User: The target is Excisionase: MTEQEERTSCVIPIWKKYTLSVQEAAEYFGFSDKKIRKIVDEHENDNFILWNGTRPRIKRQLFEKFVDEKLTAI

The starting antibody Fv is: VH: QVELVQSGAEVKKPGESLKISCKGSGYTGTFPIFGWVRQAPGKGLEWMGIILMYNSETRYSPSFQGQVTISADKSISTAYLQWSSLKASDTAMYYCATIRHEYGQGWYWGQGTLVTVSS VL: DIALTQPASVSGSPGQSITISCTGTSSYIRDNDYISWYQQHPGKAPKLMIYDVSNRPSGVSNRFSGSKSGNTASLTISGLQAEDEADYYCSSYEDSTITFVFGGGTKLTVL

A model of the two together, with the target as the first chain:
């Protein structure tokens, strides 16, 4: 296997990832990047955010629950 | 209508202690990150350090490690910058800043606190 | 040691375009997408003009644009106006160490 083929075979699909970048979350949830960033700014202490230094990651399953239970408009 | 409001200007003598503050306000109430920046008269911006409010962890620029203390009170969304013994060379404008993720890793700045240290 | 190098000054005439450079190491510029530009008028706090290399915050004129190539980030101001006369700073966020750095600043004069 080439180095590129080996790297590609280890890719985890977005719907299986435990944490998502803002861009990945936008893609998976069907929101704009700006909308995801606004939600992060409004919910900085919520459990669906995992902080990497100053950068947020989205805990996919917890954000699914947040969308299902708390979010009625975007 | 998020705002950073810094404490007022200070005039101090060498050897005195000082603690200045930066309060975040807005309908969300809490900021996970505060940074501090120094600007000496006629000089450029110098990053001093940052506090991560979610775990109280600090990072300092090597130039400021051991020279100042960054701290916070999460319950009132306030960060602090503190000197135990001021020097004349500490005369500068001190800005606090935070990150709004709407603007990526760009900083949103307070109005500044002028600190003047002279005998 | 300034980690990000900017020219001390640049100048241009009203209506022209100018570019301010910001050069650093691969970790600060080439391999880093967390580059911002700030405008500072005398006596005022810095204002964010560009974030994450090339994005404009709400309320910033489209005359301001950002880019990077190799180890150099650039701020371009088109259609220069008198109010653009200010100091400009680049900055970079180093994710692995959770540190920020600023360039030395560039004074823009509009002649």
């Amino acid at each position: 296997m080439t180095e590129q083929e080996e790297r590609t075979s280890c890719v985890i699909p977005i719907w299986k990832k435990y944490t998502l970048s803002v861009q990945e979350a936008a893609e998976y949830f069907g929101f704009s990047d700006k909308k995801i960033r606004k939600i992060v700014d409004e919910h900085e202490n919520d459990n669906f955010i995992l902080w990497n230094g100053t950068r947020p990651r989205i805990k996919r399953q917890l954000f699914e629950k947040f969308v299902d239970e708390k979010l009625t408009a975007i | 209508q998020v705002e950073l409001v810094q404490s007022g200007a200070e005039v101090k003598k060498p050897g005195e202690s000082l603690k200045i503050s930066c309060k975040g306000s807005g309908y969300t109430g809490t900021f996970p990150i505060f940074g501090w920046v120094r600007q000496a008269p006629g000089k450029g911006l110098e990053w001093m350090g940052i506090i991560l409010m979610y775990n109280s962890e600090t990072r300092y620029s090597p130039s400021f490690q051991g020279q100042v203390t960054i701290s916070a009170d999460k319950s009132i969304s306030t960060a602090y910058l503190q000197w135990s013994s001021l020097k004349a060379s500490d005369t500068a404008m001190y800005y606090c800043a935070t990150i709004r993720h709407e603007y990526g890793q760009g900083w949103y700045w307070g109005q500044g606190t002028l600190v003047t240290v002279s005998s | 040691d300034i980690a990000l190098t900017q020219p001390a000054s640049v100048s241009g005439s009203p209506g022209q375009s100018i570019t301010i450079s910001c050069t650093g190491t691969s970790s600060y510029i080439r391999d880093n997408d967390y580059i911002s530009w700030y405008q500072q008028h005398p006596g005022k706090a810095p204002k964010l003009m560009i974030y994450d290399v090339s994005n404009r915050p709400s309320g910033v004129s489209n005359r301001f644009s950002g880019s990077k190539s190799g180890n150099t980030a650039s701020l371009t101001i088109s259609g220069l106006q008198a109010e653009d006369e200010a100091d400009y700073y680049c900055s970079s966020y180093e994710d692995s160490t959770i540190t920020f750095v600023f360039g030395g600043g560039t004074k823009l004069t509009v002649l």

Where do they meet?

Reply: The site spans helical residues K34, R37 and V40 to E42, loop residues H43 to N45, G53 and T54, and strand residues W51, R55 and P56. Target residues have no prefix, while H: and L: mark the antibody's heavy and light chains, each numbered sequentially. All structures and outcomes here are computed predictions, not measurements.

User: H:F31 only grazes E44. What does F to K at position H:31 do?

Reply: Predicted affinity rises, making this variant the current lead. The lysine forms a salt bridge with E44, and the H:T30 backbone gains a hydrogen bond to N45. Charge pairing probably outweighs two hydrogen bonds lost at H:H101.

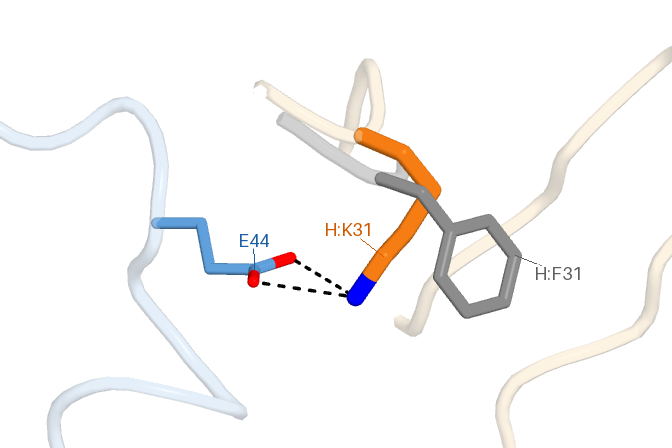
F to K at position H:31 beside E44, with the old side chain gray, the new one orange and target residues blue. These views use one predicted model apiece and draw its polar contacts as dashes; the text follows the consensus of the predictions, so the two can differ.

User: L:Y93 hydrogen-bonds to T54 and rests against T54 and R55. What about Y to F at position L:93?

Reply: This is predicted to weaken binding. Phenylalanine still touches T54 but loses the hydrogen bond and the R55 contact, suggesting that the hydroxyl anchors the ring.

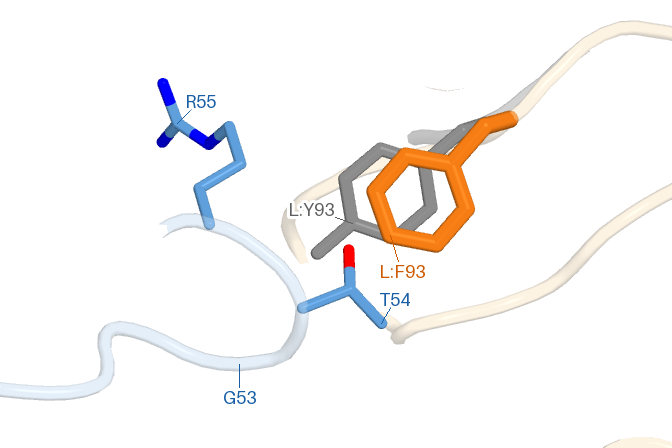
Y to F at position L:93, with G53, T54 and R55.

User: H:E102 bonds to D41 through its backbone, with their negative charges close together. And E to D at position H:102?

Reply: The calculation disfavors it. Both the backbone bond and the nearby like charge persist, so the contacts offer no clear explanation.

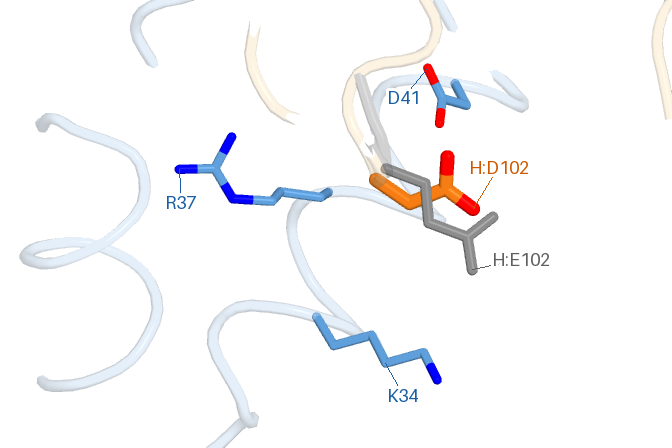
E to D at position H:102, with K34, R37 and D41.

User: H:H101 lies against V40, D41 and W51, its backbone bonding to R37 and D41. How does H to W at position H:101 fare?

Reply: Predicted affinity is about unchanged, so histidine stays. Tryptophan touches more of the site and hydrogen-bonds to E44, while H:I33 loses contact with W51. A larger ring apparently fits without net benefit.

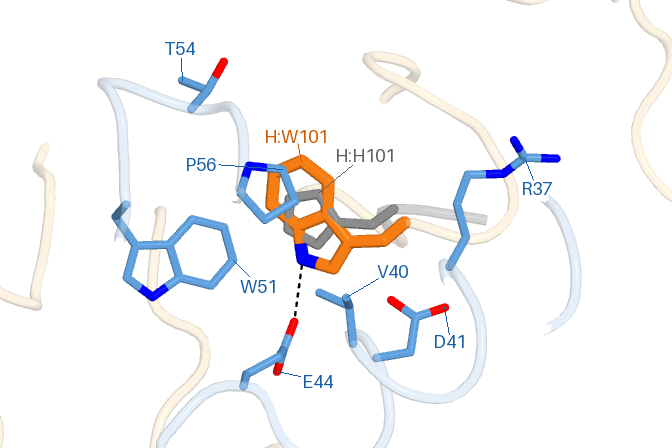
H to W at position H:101, with V40, D41, E44 and W51.

User: Suppose that substitution comes with I to N at position H:33 and R to H at position H:100. H:I33 contacts W51 and T54, while H:R100 brushes D41.

Reply: The modelled interface deteriorates sharply, leaving no reliable placement. Tryptophan alone is tolerated, which points to the other substitutions or the combination, perhaps through lost hydrophobic packing at H:33.

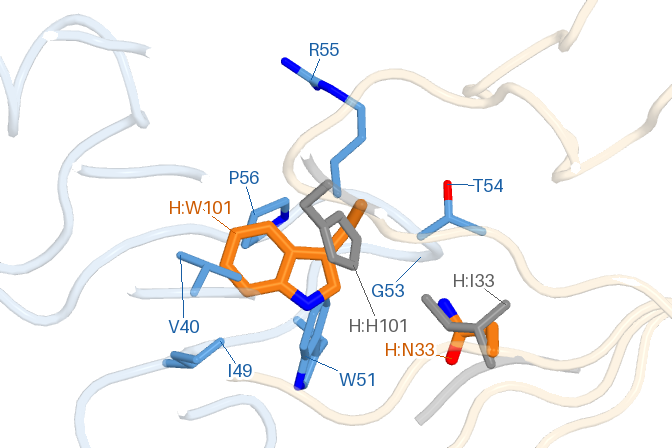
H to W at position H:101 and I to N at position H:33, overlaid on the current lead's pose near V40, W51 and T54.

User: H:T28 has only a marginal contact with E42. What follows from T to S at position H:28?

Reply: The calculation favors it, and serine joins the current lead. It lightly touches E42 through N45. Dropping a methyl group may ease the approach to this stretch, though no firm new contact explains the gain.

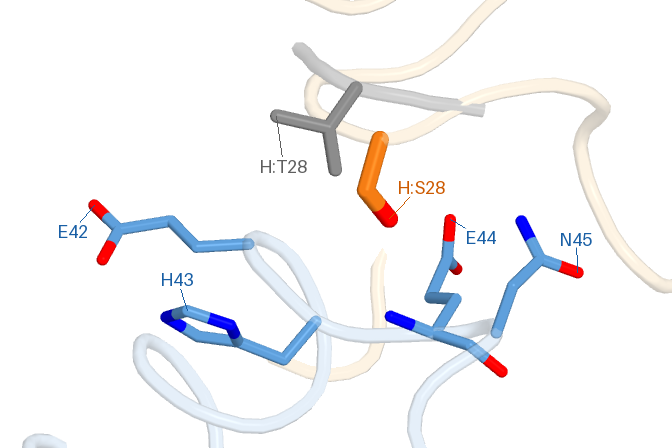
T to S at position H:28, with E42 through N45.

User: L:D95 sits against R55 in a salt bridge. What about D to E at position L:95?

Reply: Predicted binding holds level, and aspartate remains. Glutamate keeps the bridge and trades packing for a hydrogen bond to N52, so either acid seems adequate.

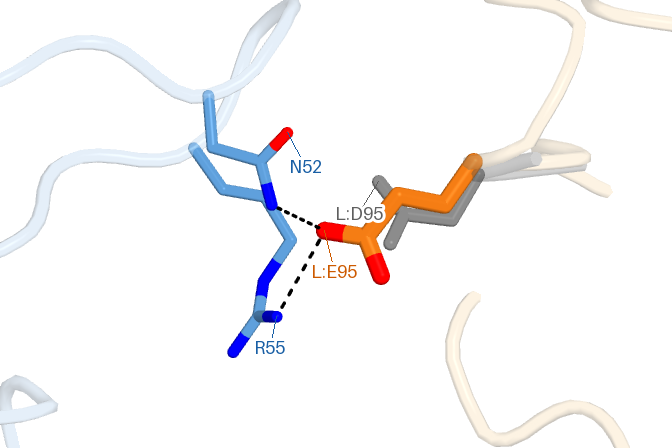
D to E at position L:95, with N52 and R55.

User: H:H101 now touches V40, W51 and P56, with backbone bonds to R37 and D41. What does H to D at position H:101 do?

Reply: Predicted affinity falls steeply, and no dependable complex emerges. Aspartate probably sacrifices ring packing while putting negative charge near D41 and E44.

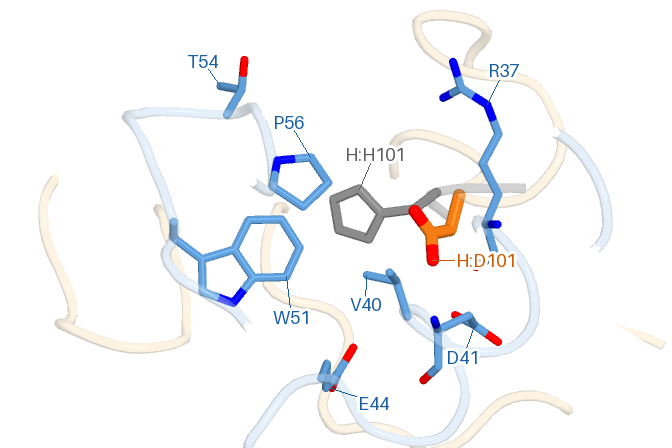
H to D at position H:101, with V40, D41, E44 and W51.

User: Consider P to A at position H:32, F to M at position H:34 and I to L at position H:50. H:P32 contacts E44 and W51, H:F34 has no stable target contact, and H:I50 skims T54.

Reply: The modelled interface improves, and all three enter the current lead. Alanine retains the W51 contact and bonds to E44 through its backbone, while the other two stay peripheral. H:S28 gains a hydrogen bond to the E42 backbone, and H:H101 one to E44. Replacing proline frees a backbone NH, a plausible reason, but no substitution is isolated here.

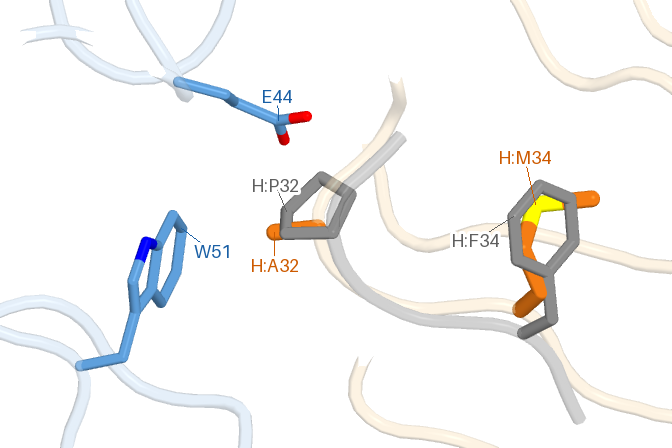
P to A at position H:32 and F to M at position H:34, with E44 and W51.

User: H:K31 lies along E44 and pairs with its charge. How about K to F at position H:31?

Reply: Predicted affinity falls. Phenylalanine hardly reaches E44, and H:S28 and H:T30 each lose a hydrogen bond, although H:H101 regains others. The salt bridge may help seat the whole loop.

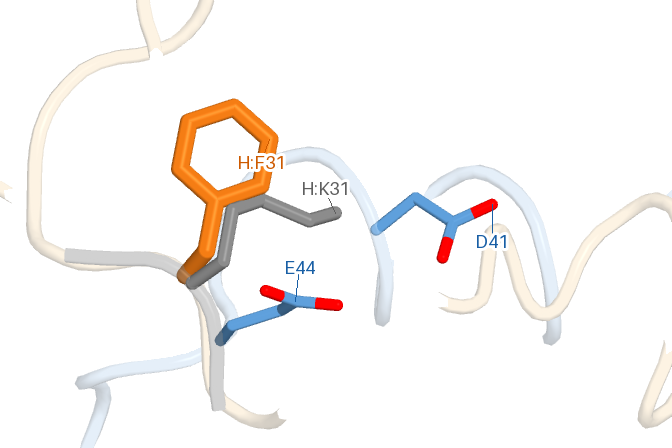
K to F at position H:31, with D41 and E44.

User: H:H101 contacts V40, D41 and W51, bonding to D41 and E44. What happens with H to K at position H:101?

Reply: It is strongly disfavored by the calculation, with no trustworthy binding geometry. Despite the acidic neighbors, a flexible positive side chain apparently cannot replace an aromatic ring.

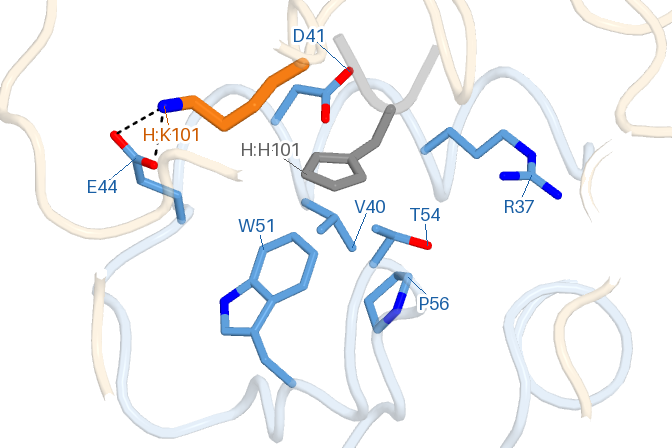
H to K at position H:101, with V40, D41, E44 and W51.

User: Take S to I at position H:28, L to I at position H:50 and I to T at position H:99. H:S28 bonds to E42, E44 and N45, while H:L50 grazes T54 and H:I99 presses against it.

Reply: Together they are predicted to weaken binding greatly, and the antibody's placement becomes uncertain. Losing serine's hydroxyl or the hydrophobic cover on T54 could contribute, but the effects cannot be separated.

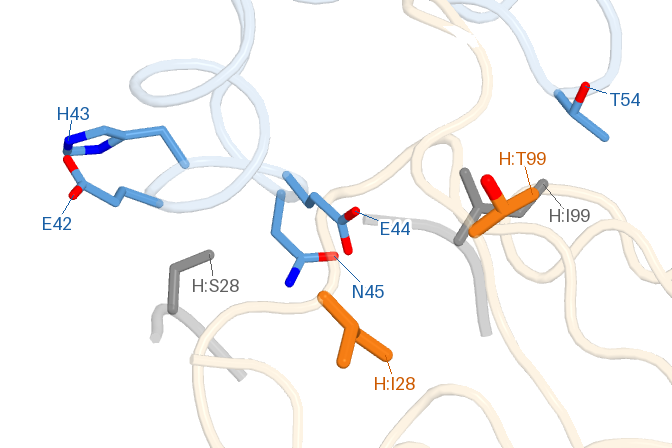
S to I at position H:28 and I to T at position H:99, overlaid on the current lead's pose near E42 through N45 and T54.

User: What about T to D at position H:30, Y to L at position L:93 and F to I at position L:100? The H:T30 backbone bonds to N45, L:Y93 engages T54 and R55, and L:F100 brushes T54.

Reply: The modelled interface deteriorates. Aspartate hydrogen-bonds to N45, leucine keeps only T54 packing, and isoleucine makes no lasting contact. The missing tyrosine hydroxyl is a plausible cause, though all three may contribute.

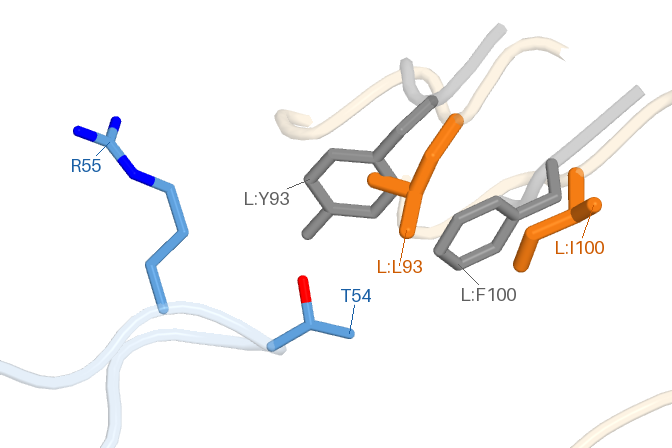
Y to L at position L:93 and F to I at position L:100, with T54 and R55.

User: And K to H at position H:31, replacing the lysine paired with E44?

Reply: Binding is predicted to weaken. Histidine scarcely meets E44, and H:H101 loses its bond to that residue. Being mostly neutral, histidine probably cannot supply the same charge pairing.

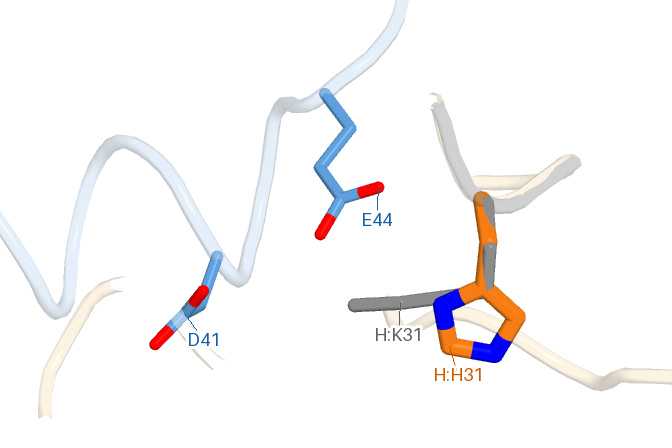
K to H at position H:31, with D41 and E44.

User: How do R to Y at position H:100, H to N at position H:101 and Y to K at position L:34 fare together? H:R100 skims D41, H:H101 nestles among V40, D41, E44 and W51, and L:Y34 touches and hydrogen-bonds to R55.

Reply: Predicted affinity falls sharply, with no credible docking arrangement. Removing the H:101 ring and placing lysine beside positive R55 are both possible reasons.

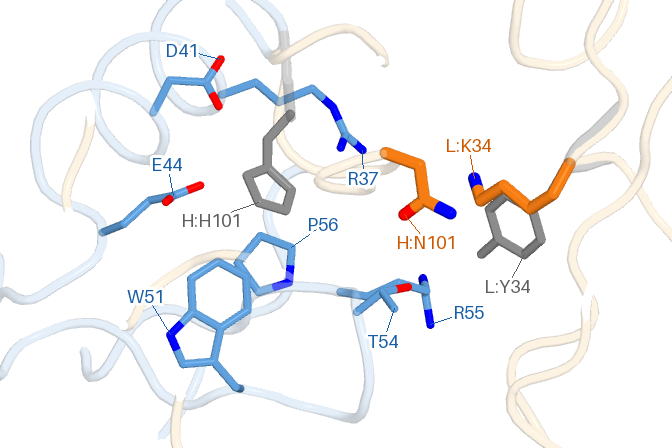
H to N at position H:101 and Y to K at position L:34, overlaid on the current lead's pose near D41, W51 and R55.

User: L:Y93 still bonds to T54 and contacts R55. What does Y to F at position L:93 do in the current lead?

Reply: Here the modelled interface deteriorates severely. Phenylalanine retains only T54 packing, the antibody shifts, and heavy-chain hydrogen bonds to E42, E44 and N45 are lost. The hydroxyl may help orient the whole Fv.

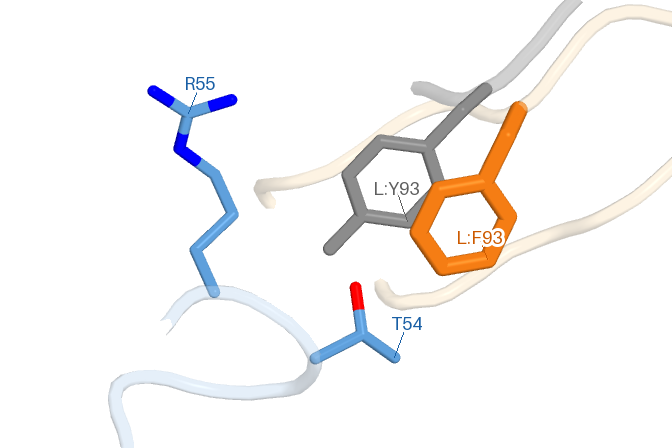
Y to F at position L:93, with T54 and R55.

User: Which design comes out best?

Reply: It is the variant carrying H:S28, H:K31, H:A32, H:M34 and H:L50, with a confidently modelled interface and predicted binding far better than the start: VH: QVELVQSGAEVKKPGESLKISCKGSGYSGTKAIMGWVRQAPGKGLEWMGLILMYNSETRYSPSFQGQVTISADKSISTAYLQWSSLKASDTAMYYCATIRHEYGQGWYWGQGTLVTVSS VL: DIALTQPASVSGSPGQSITISCTGTSSYIRDNDYISWYQQHPGKAPKLMIYDVSNRPSGVSNRFSGSKSGNTASLTISGLQAEDEADYYCSSYEDSTITFVFGGGTKLTVL

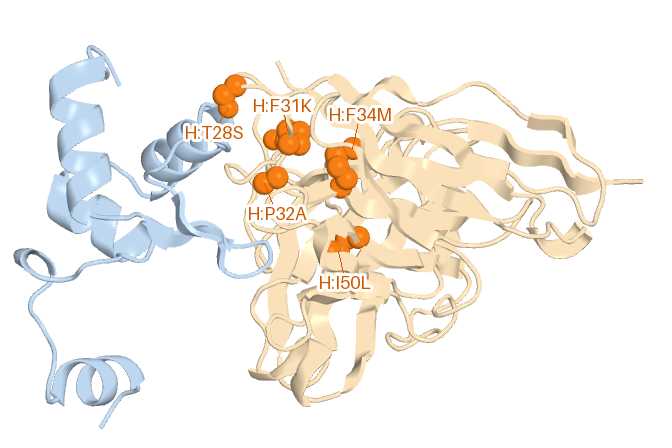
The final complex, with the target pale blue, the binder pale orange and side chains that differ from the start as orange spheres.

User: What does this target want from a binder?

Reply: Along E42 to N45, the predictions favor lysine at H:31 to pair with E44 and a small serine at H:28. Alanine at H:32 adds a backbone bond, though it is favored only as part of a trio with H:M34 and H:L50. Against V40 and W51, they favor an aromatic ring at H:101, either histidine or tryptophan.

Around T54 and R55, the preference is for tyrosine at L:93, with either acid serving at L:95. Hydrophobic H:I33 and H:I99 and hydrogen-bonding L:Y34 look worth keeping, on evidence from combined substitutions only. The predictions argue against aspartate or lysine at H:101, phenylalanine or histidine at H:31, shortening H:E102, and removing the L:Y93 hydroxyl.